# Tuning a nanobody against pyruvate kinase

The starting design is a nanobody, a single antibody domain with three binding loops (CDR1, CDR2 and CDR3). Modelling finds no reliable way to seat it on its target, a portion of pyruvate kinase from Gammaproteobacteria. Every structure and verdict here comes from computation, with no experimental measurement behind it.

Target sequence: RRDLAFGLELGVDWVALSFVQRPEDIDEARGLIGDKAFLMAKIEKPSAVSAIEAIAERADAILVARGDLGVEVPAESVPGIQKRIVQVCRQLGKPVVVAT

Starting nanobody: DVQLVESGGGLVNPGGSLRLSCAASGRTFSISSMGWFRQAPGKEREFVVAIAWNGFTFDAVSLEGRFTISRDNAKNTVYLQINSLRPEDTAVYYCASDLLGAGVITNDPSDYDYWGQGTLVTVSS

Structure prediction before any mutation:
């Protein structure tokens, strides 16, 4: 899993937030973190996929958790979901990491 | 390899405070991210708070700052201060470590490599 190493800036603190479902989950975590660390949202829940644009706007980076996502949705739909997430992140200028 | 041993659990009255310790041994503690998790009977392991190697901390929003982590690298020890204890805080508390982080804290128990055996905290009702 860590061999899919984040292309993240070293020397800066990051919070990798799992179990994200709604954009408000990002807002809550940001309230605790402030500007002291970057926030990466792990996308593993169907509700997060539905709200990906709003989540990606709020987060500093996105992690596509393919393994966990495959448990929540049919495995054949994961590649399409991944493509949409990557496209949204590209449009917003946000780093995206895909993890298995 | 890292070995983690929690201590300081016990029976506490509601509204009380308790300080848990996690003694680490083995590989380099000072470069690890450390976390506290808890598991109530019949429930999944829940994130409480974590601390990065450089002292940056992140705690669970739902716990409203009642849980404070600190570390003493000279003693290879992490502490969890629990204030305003409530009956719903009754759980086994686990210390966890992630040695391969690049300054990343995570609230996902699957991202932690090493775990202690846990210490029981019981808040009387």
């Amino acid at each position: 899993r860590r061999d899919l190493a984040f292309g993240l800036e070293l020397g800066v603190d990051w919070v990798a937030l799992s179990f994200v479902q709604r954009p408000e989950d990002i807002d809550e975590a940001r309230g605790l973190i402030g500007d002291k660390a970057f926030l990466m949202a792990k996308i593993e829940k169907p509700s997060a996929v539905s709200a990906i644009e709003a989540i990606a706007e709020r987060a500093d980076a996105i992690l596509v958790a393919r393994g966990d996502l495959g448990v929540e949705v049919p495995a054949e739909s994961v590649p399409g979901i991944q493509k949409r997430i990557v496209q949204v992140c590209r449009q917003l200028g946000k780093p995206v990491v895909v993890a298995t | 390899d890292v070995q983690l041993v929690e201590s300081g659990g016990g029976l506490v009255n509601p509204g009380g405070s308790l300080r848990l310790s996690c003694a680490a041994s083995g590989r380099t503690f000072s470069i690890s991210s450390m976390g506290w998790f808890r598991q109530a009977p019949g429930k999944e392991r829940e994130f409480v708070v974590a601390i990065a190697w450089n002292g940056f901390t992140f705690d669970a929003v739902s716990l409203e700052g009642r849980f404070t982590i600190s570390r003493d690298n000279a003693k290879n020890t992490v502490y969890l201060q629990i204030n305003s204890l409530r009956p719903e805080d009754t759980a086994v508390y686990y210390c966890a470590s992630d040695l391969l982080g690049a300054g990343v804290i995570t609230n996902d128990p699957s991202d932690y490599d090493y775990w202690g055996q846990g210490t029981l905290v019981t808040v009387s009702s």

Residues are numbered sequentially along each chain, without an antibody numbering scheme. Each step makes substitutions in the best design so far and is judged against it.

## Step 1: Asp108Gln

Asp108Gln, in CDR3, underperforms in silico and is dropped. It removes a negative charge, but neither version docks convincingly, so no contact can explain the result.

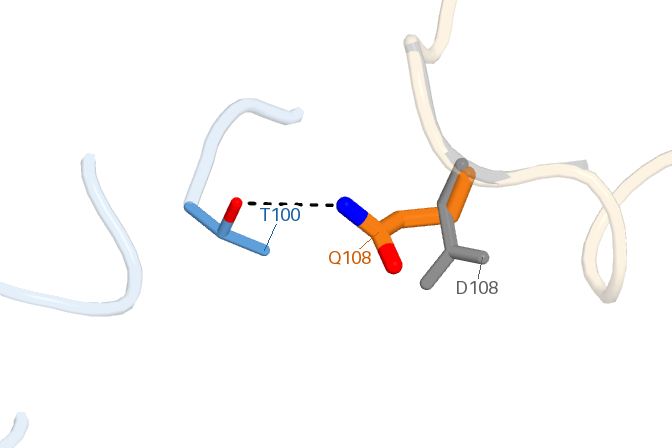
Asp108Gln near target Thr100, with the old binder laid onto the new pose; in the close-ups, old side chains are gray, new ones orange and target residues blue. Each close-up shows one of several predicted models, with close polar atoms joined by dashes; some don't hold up in repeat predictions, and the text doesn't count them.

## Step 2: Asn54Gly and Phe56Leu

The CDR2 pair Asn54Gly and Phe56Leu leaves the score about level. Leu56 rests against the target's Asp13, Lys36 and Ala37, while Gly54 has no lasting partner. These contacts bring no net advantage, and the starting design stays.

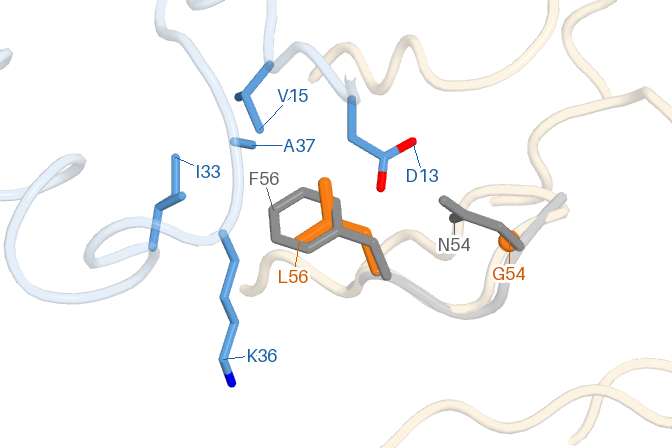
Phe56Leu and Asn54Gly, with target Asp13, Val15, Ile33, Lys36 and Ala37.

## Step 3: Ile105Phe and Asp113Pro

Ile105Phe and Asp113Pro, both in CDR3, give a design that is inferior by the score. One adds bulk and the other restricts the backbone, but with the pose still uncertain, neither can be singled out. Both are discarded.

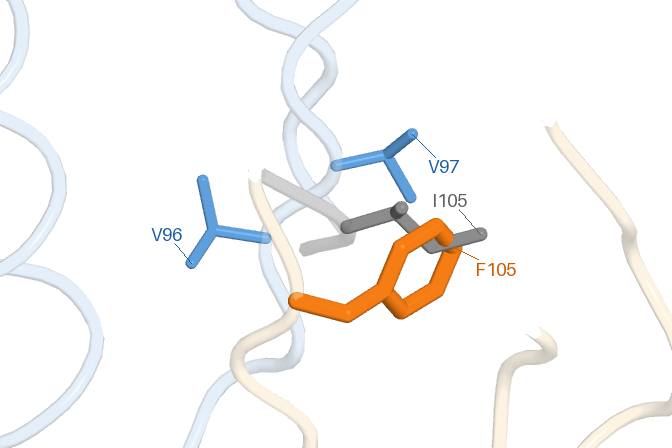
Ile105Phe with target Val96 and Val97, the old binder laid onto the new pose.

## Step 4: Ile31Thr and Ala52Thr

Together, Ile31Thr in CDR1 and Ala52Thr in CDR2 are predicted to stabilize the complex, and both carry forward. Thr31 makes no persistent contact and Thr52 only grazes target Asp13, so their own contacts explain little.

The nanobody now has a defined pose, however. The backbone of its Ile105 hydrogen-bonds to that of Trp14 and Ala16 on a target strand, much as neighbouring strands pair in a β-sheet. Its Phe56 lies against the target's Asp13, Val15, Ile33, Lys36 and Ala37.

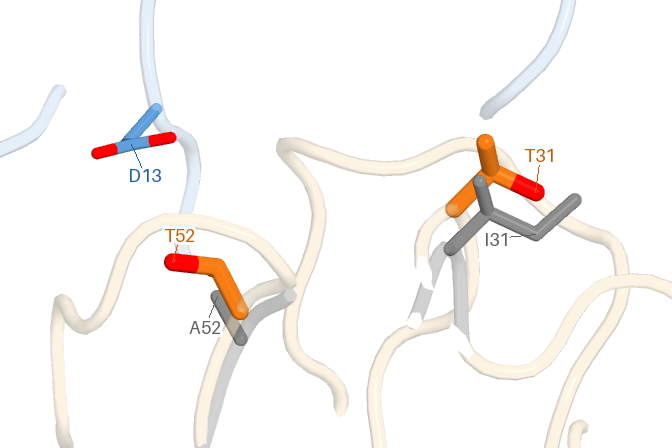
Ala52Thr and Ile31Thr, with target Asp13.

## Step 5: Phe56Arg, Leu100Arg and Ile105Val

With Phe56Arg, Leu100Arg and Ile105Val, the design is expected to be a much weaker binder, and the set is rejected. The defined pose disappears. Phe56 had covered a partly hydrophobic patch, and the binder's Leu100 had packed against target Arg2 and Ala5. Arginine at these positions would bring positive charge near the target's Lys36 and Arg2, a plausible but unproven cause.

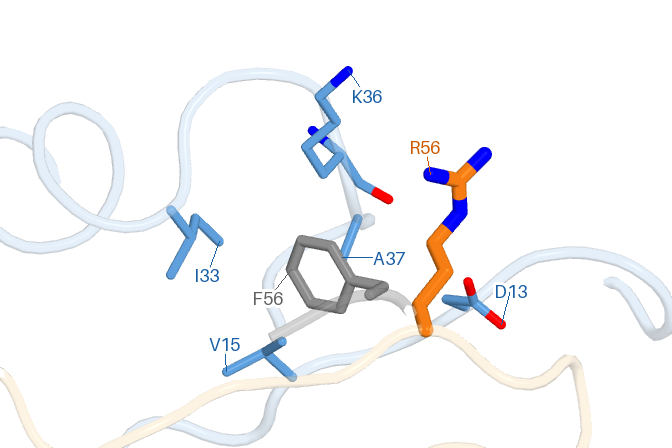
Phe56Arg with target Asp13, Val15, Ile33, Lys36 and Ala37.

## Step 6: Ile105Val

On its own, Ile105Val outperforms the best design so far in silico and is kept. Valine retains the backbone hydrogen bonds to target Trp14 and Ala16 and adds packing against Val15. Further along CDR3, Thr106 gains a hydrogen bond to the backbone of target Ala16, and Pro109 settles against target Phe19.

Valine is branched like isoleucine and equally at home in a strand, but it is one carbon smaller, which may let the loop sit more snugly. This result also points to one or both arginines as the trouble in step 5.

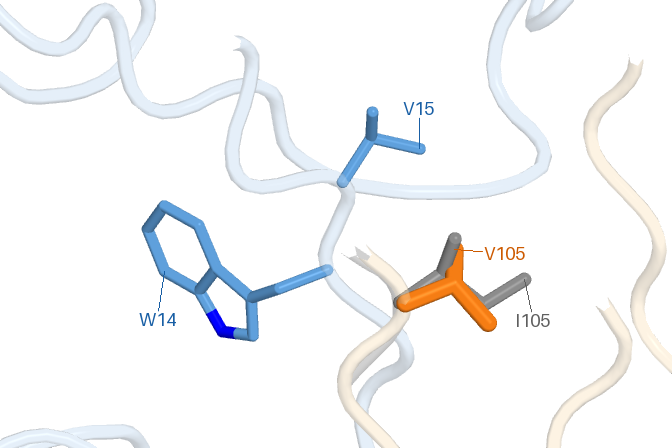
Ile105Val with target Trp14 and Val15.

## Step 7: Gly103Lys and Thr106Trp

Gly103Lys with Thr106Trp is predicted to destabilize the complex severely, so neither is retained. Gly103 had a backbone hydrogen bond to target Trp14, and Thr106 bonded to the backbone of target Ala16. The variant has no dependable pose. Large side chains may disrupt this closely paired stretch, though either substitution could be responsible.

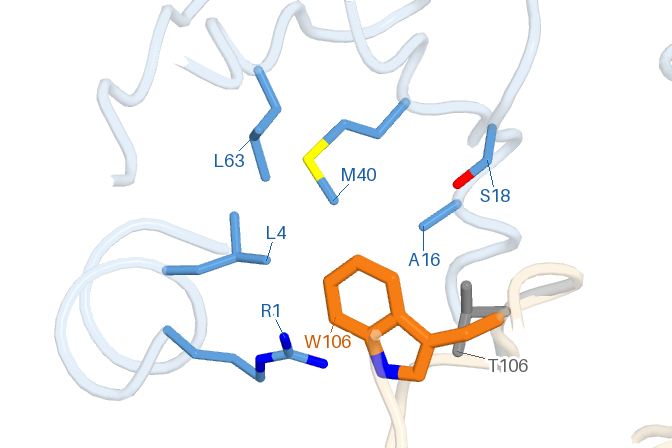
Thr106Trp with target Arg1, Leu4, Ala16, Ser18, Met40 and Leu63.

## Step 8: Asp98Asn

Asp98Asn, in CDR3, makes essentially no difference to the score and is not adopted. Neither side chain holds a contact with the target, which suggests the charge here matters little. The binder's Thr106 picks up packing against target Ala16, without a net benefit.

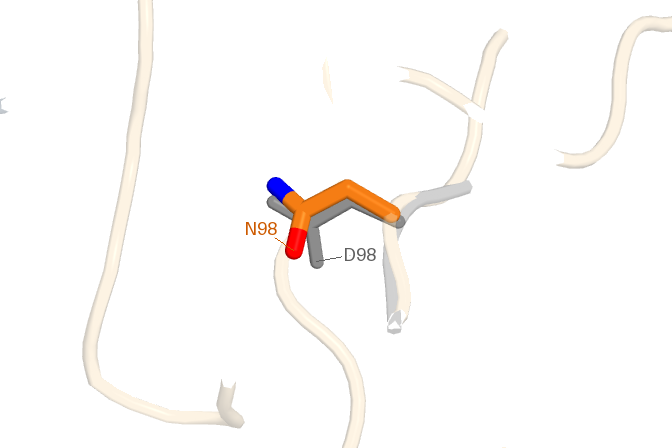
Asp98Asn, with no target residue near enough to draw.

## Step 9: Thr52Arg and Gly103Lys

Combining Thr52Arg with Gly103Lys yields a far inferior design by the score, and it is set aside. Thr52 had packed against target Asp13 and Gly103 had bonded to Trp14, but the variant cannot be placed with confidence. Arginine might seem a natural partner for Asp13, yet opposite charges help only if the side chain fits. Lys103 appears in two large losses, making it a suspect, although it is never tested alone.

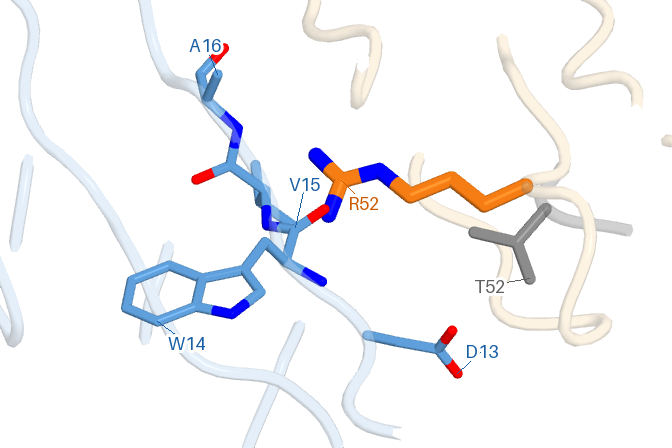
Thr52Arg with target Asp13, Trp14, Val15 and Ala16, the variant laid onto the earlier design's pose.

## Step 10: Leu99Gly, Val105Phe and Ser110Asp

The CDR3 trio Leu99Gly, Val105Phe and Ser110Asp underperforms badly in silico and is dropped. The pose again becomes uncertain. Leu99 had no stable target contact and Ser110 only brushed target Arg1, whereas Val105 paired with the target strand and packed against Val15. Phenylalanine may be too bulky there, consistent with step 3, but a glycine that loosens the loop could also contribute.

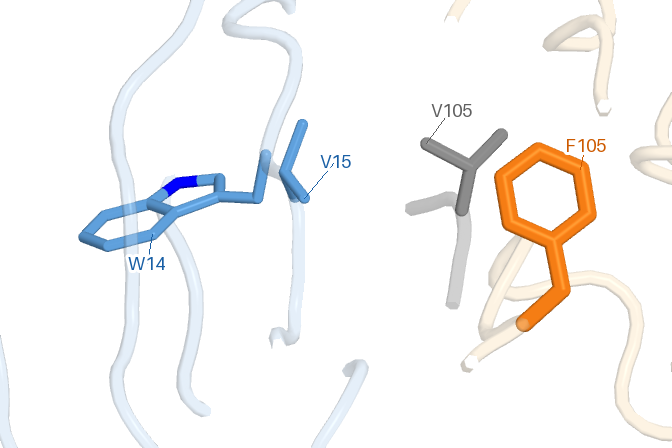
Val105Phe with target Trp14 and Val15, the variant laid onto the earlier design's pose.

## Step 11: Leu100His

Leu100His is expected to bind about as well as the best design so far, so leucine stays. By now Leu100 only skims the target's Arg2 and Ala5, and histidine skims Arg2 alone. The position seems peripheral enough to accept a polar, mostly uncharged ring.

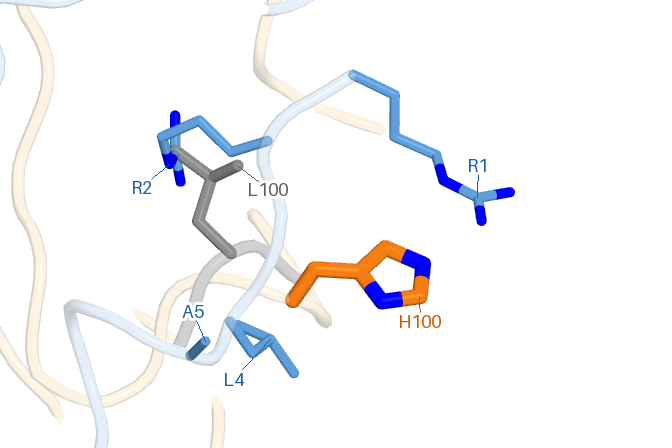
Leu100His with target Arg1, Arg2, Leu4 and Ala5.

## Step 12: Asp111Glu

Asp111Glu is predicted to stabilize the complex and joins the design. Aspartate formed a salt bridge with target Arg1, while glutamate forms one with Lys42, on a target strand. The extra methylene group preserves the charge and extends its reach, probably allowing a better-placed ion pair. The binder's Thr106 also gains packing against target Ala16.

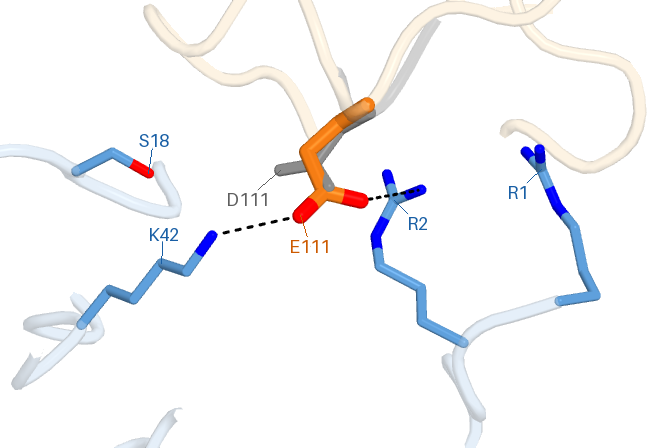
Asp111Glu with target Arg1, Arg2, Ser18 and Lys42.

## Step 13: Asp98Ser and Ala102Pro

The design carrying Asp98Ser and Ala102Pro is superior by the score, and both carry forward. Position 98 still has no steady partner. Pro102 lightly touches target Leu10, where alanine held no contact, while the binder's Val104 loses its packing against target Trp14. These shifts do not account for the gain. Proline may stiffen the loop just ahead of the strand pairing, but its effect is not isolated.

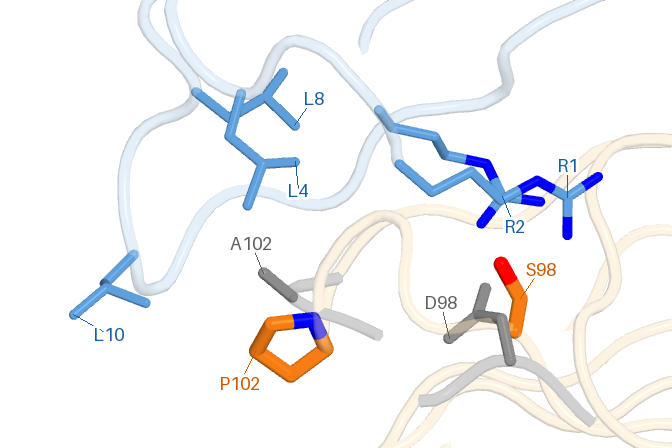
Ala102Pro and Asp98Ser, with target Arg1, Arg2, Leu4, Leu8 and Leu10.

## Step 14: Trp53Arg, Phe58Tyr and Asp59Glu

Trp53Arg, Phe58Tyr and Asp59Glu, all in CDR2, produce a design expected to be a stronger binder, and all are kept. Position 53 has no lasting target contact before or after, and position 59 just reaches target Leu32 either way. Tyr58 preserves phenylalanine's packing against the target's Val15, Ala29, Leu32 and Ile33, but loses Leu17.

Nearby, the binder's Thr52 gains a hydrogen bond to target Asp13. A small shift of the loop may underlie the improvement, and no single substitution can take the credit.

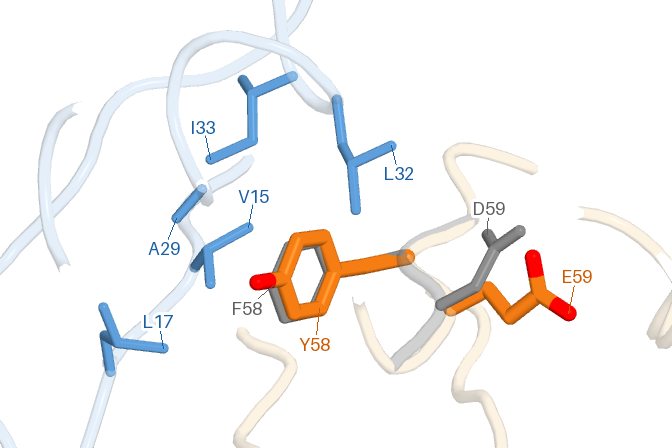
Phe58Tyr and Asp59Glu, with target Val15, Leu17, Ala29, Leu32 and Ile33.

## Step 15: Tyr58Met

Tyr58Met is predicted to destabilize the complex sharply, and tyrosine stays. Methionine keeps contact with target Val15 and Ile33 but gives up Ala29 and Leu32 on the helix. Hydrophobicity alone appears insufficient: a broad aromatic ring, whether phenylalanine or tyrosine, spans strand and helix in a way this slender, flexible chain does not.

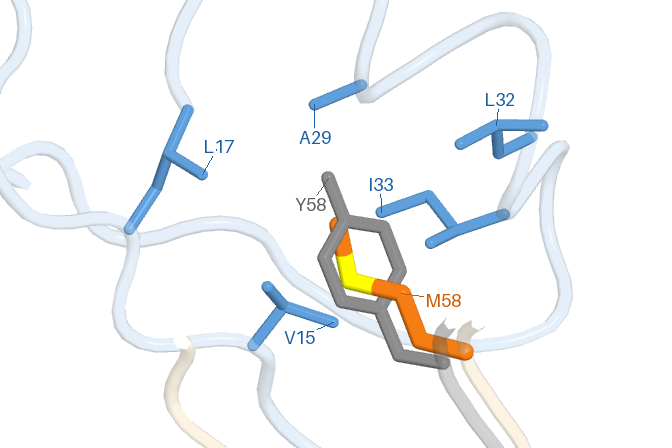
Tyr58Met with target Val15, Leu17, Ala29, Leu32 and Ile33.

## Step 16: Phe56Asp and Gly103Phe

Phe56Asp and Gly103Phe together underperform by a wide margin in silico and are rejected. Of Phe56's packing partners, Asp56 retains only target Lys36, and it puts a negative charge near target Asp13. The binder's Tyr58 also loses contact with target Leu32.

Phe103 keeps the backbone bond to target Trp14 and packs against Gly11, so bulk at this position need not abolish the pose. The binder's Asn54 gains contacts with target Gly11 and Asp13, and its Thr57 gains a hydrogen bond to Lys36. Lost hydrophobic packing and charge repulsion likely outweigh these additions, though the two substitutions are not separated.

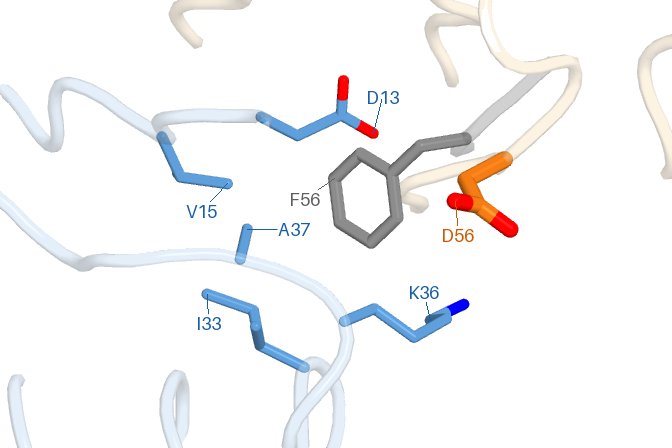
Phe56Asp with target Asp13, Val15, Ile33, Lys36 and Ala37.

## The resulting design

The best design overall comes from step 14. It is far superior to the start by the score, and its interface is modelled with confidence. It carries Ile31Thr, Ala52Thr, Trp53Arg, Phe58Tyr, Asp59Glu, Asp98Ser, Ala102Pro, Ile105Val and Asp111Glu.

Final nanobody: DVQLVESGGGLVNPGGSLRLSCAASGRTFSTSSMGWFRQAPGKEREFVVAITRNGFTYEAVSLEGRFTISRDNAKNTVYLQINSLRPEDTAVYYCASSLLGPGVVTNDPSEYDYWGQGTLVTVSS

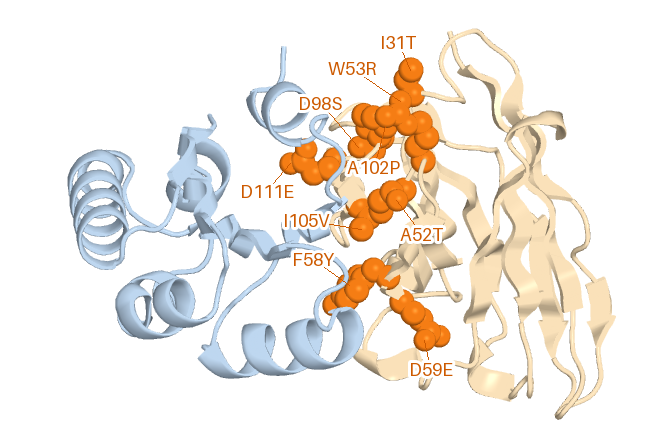
The whole final complex, with the target pale blue, the binder pale orange and side chains that differ from the start as orange spheres.

## What this target wants from a binder

The predictions favor a CDR3 that runs along the target strand, with Gly103, Val105 and Thr106 hydrogen-bonding to the backbone of target Trp14 and Ala16. Compact side chains suit this stretch, with valine preferred to isoleucine at 105. The binder's Val104 adds packing against target Leu8, Asn107 and Asp108 bond to Ser18, and Pro109 rests on Phe19.

They also favor acidic residues facing the target's basic ones. Glu111 bridges to target Arg2 and Lys42. Asp108 pairs with Lys42 too, despite lying near the target's acidic Glu44 and Asp68.

In CDR2, the models favor aromatic rings at 56 and 58, covering the hydrophobic surface around target Val15, Ala29, Leu32 and Ile33. A small hydroxyl-bearing residue at 52 bonds to target Asp13, and framework Val61 extends the packing to target Glu28 and Leu32.

The clearest thing to avoid is trading the ring at 58 for methionine. Charge at 56, arginine at 52 or 100, lysine or phenylalanine at 103, phenylalanine at 105 and tryptophan at 106 also warrant caution, though each appears only alongside other substitutions in designs predicted to bind more weakly.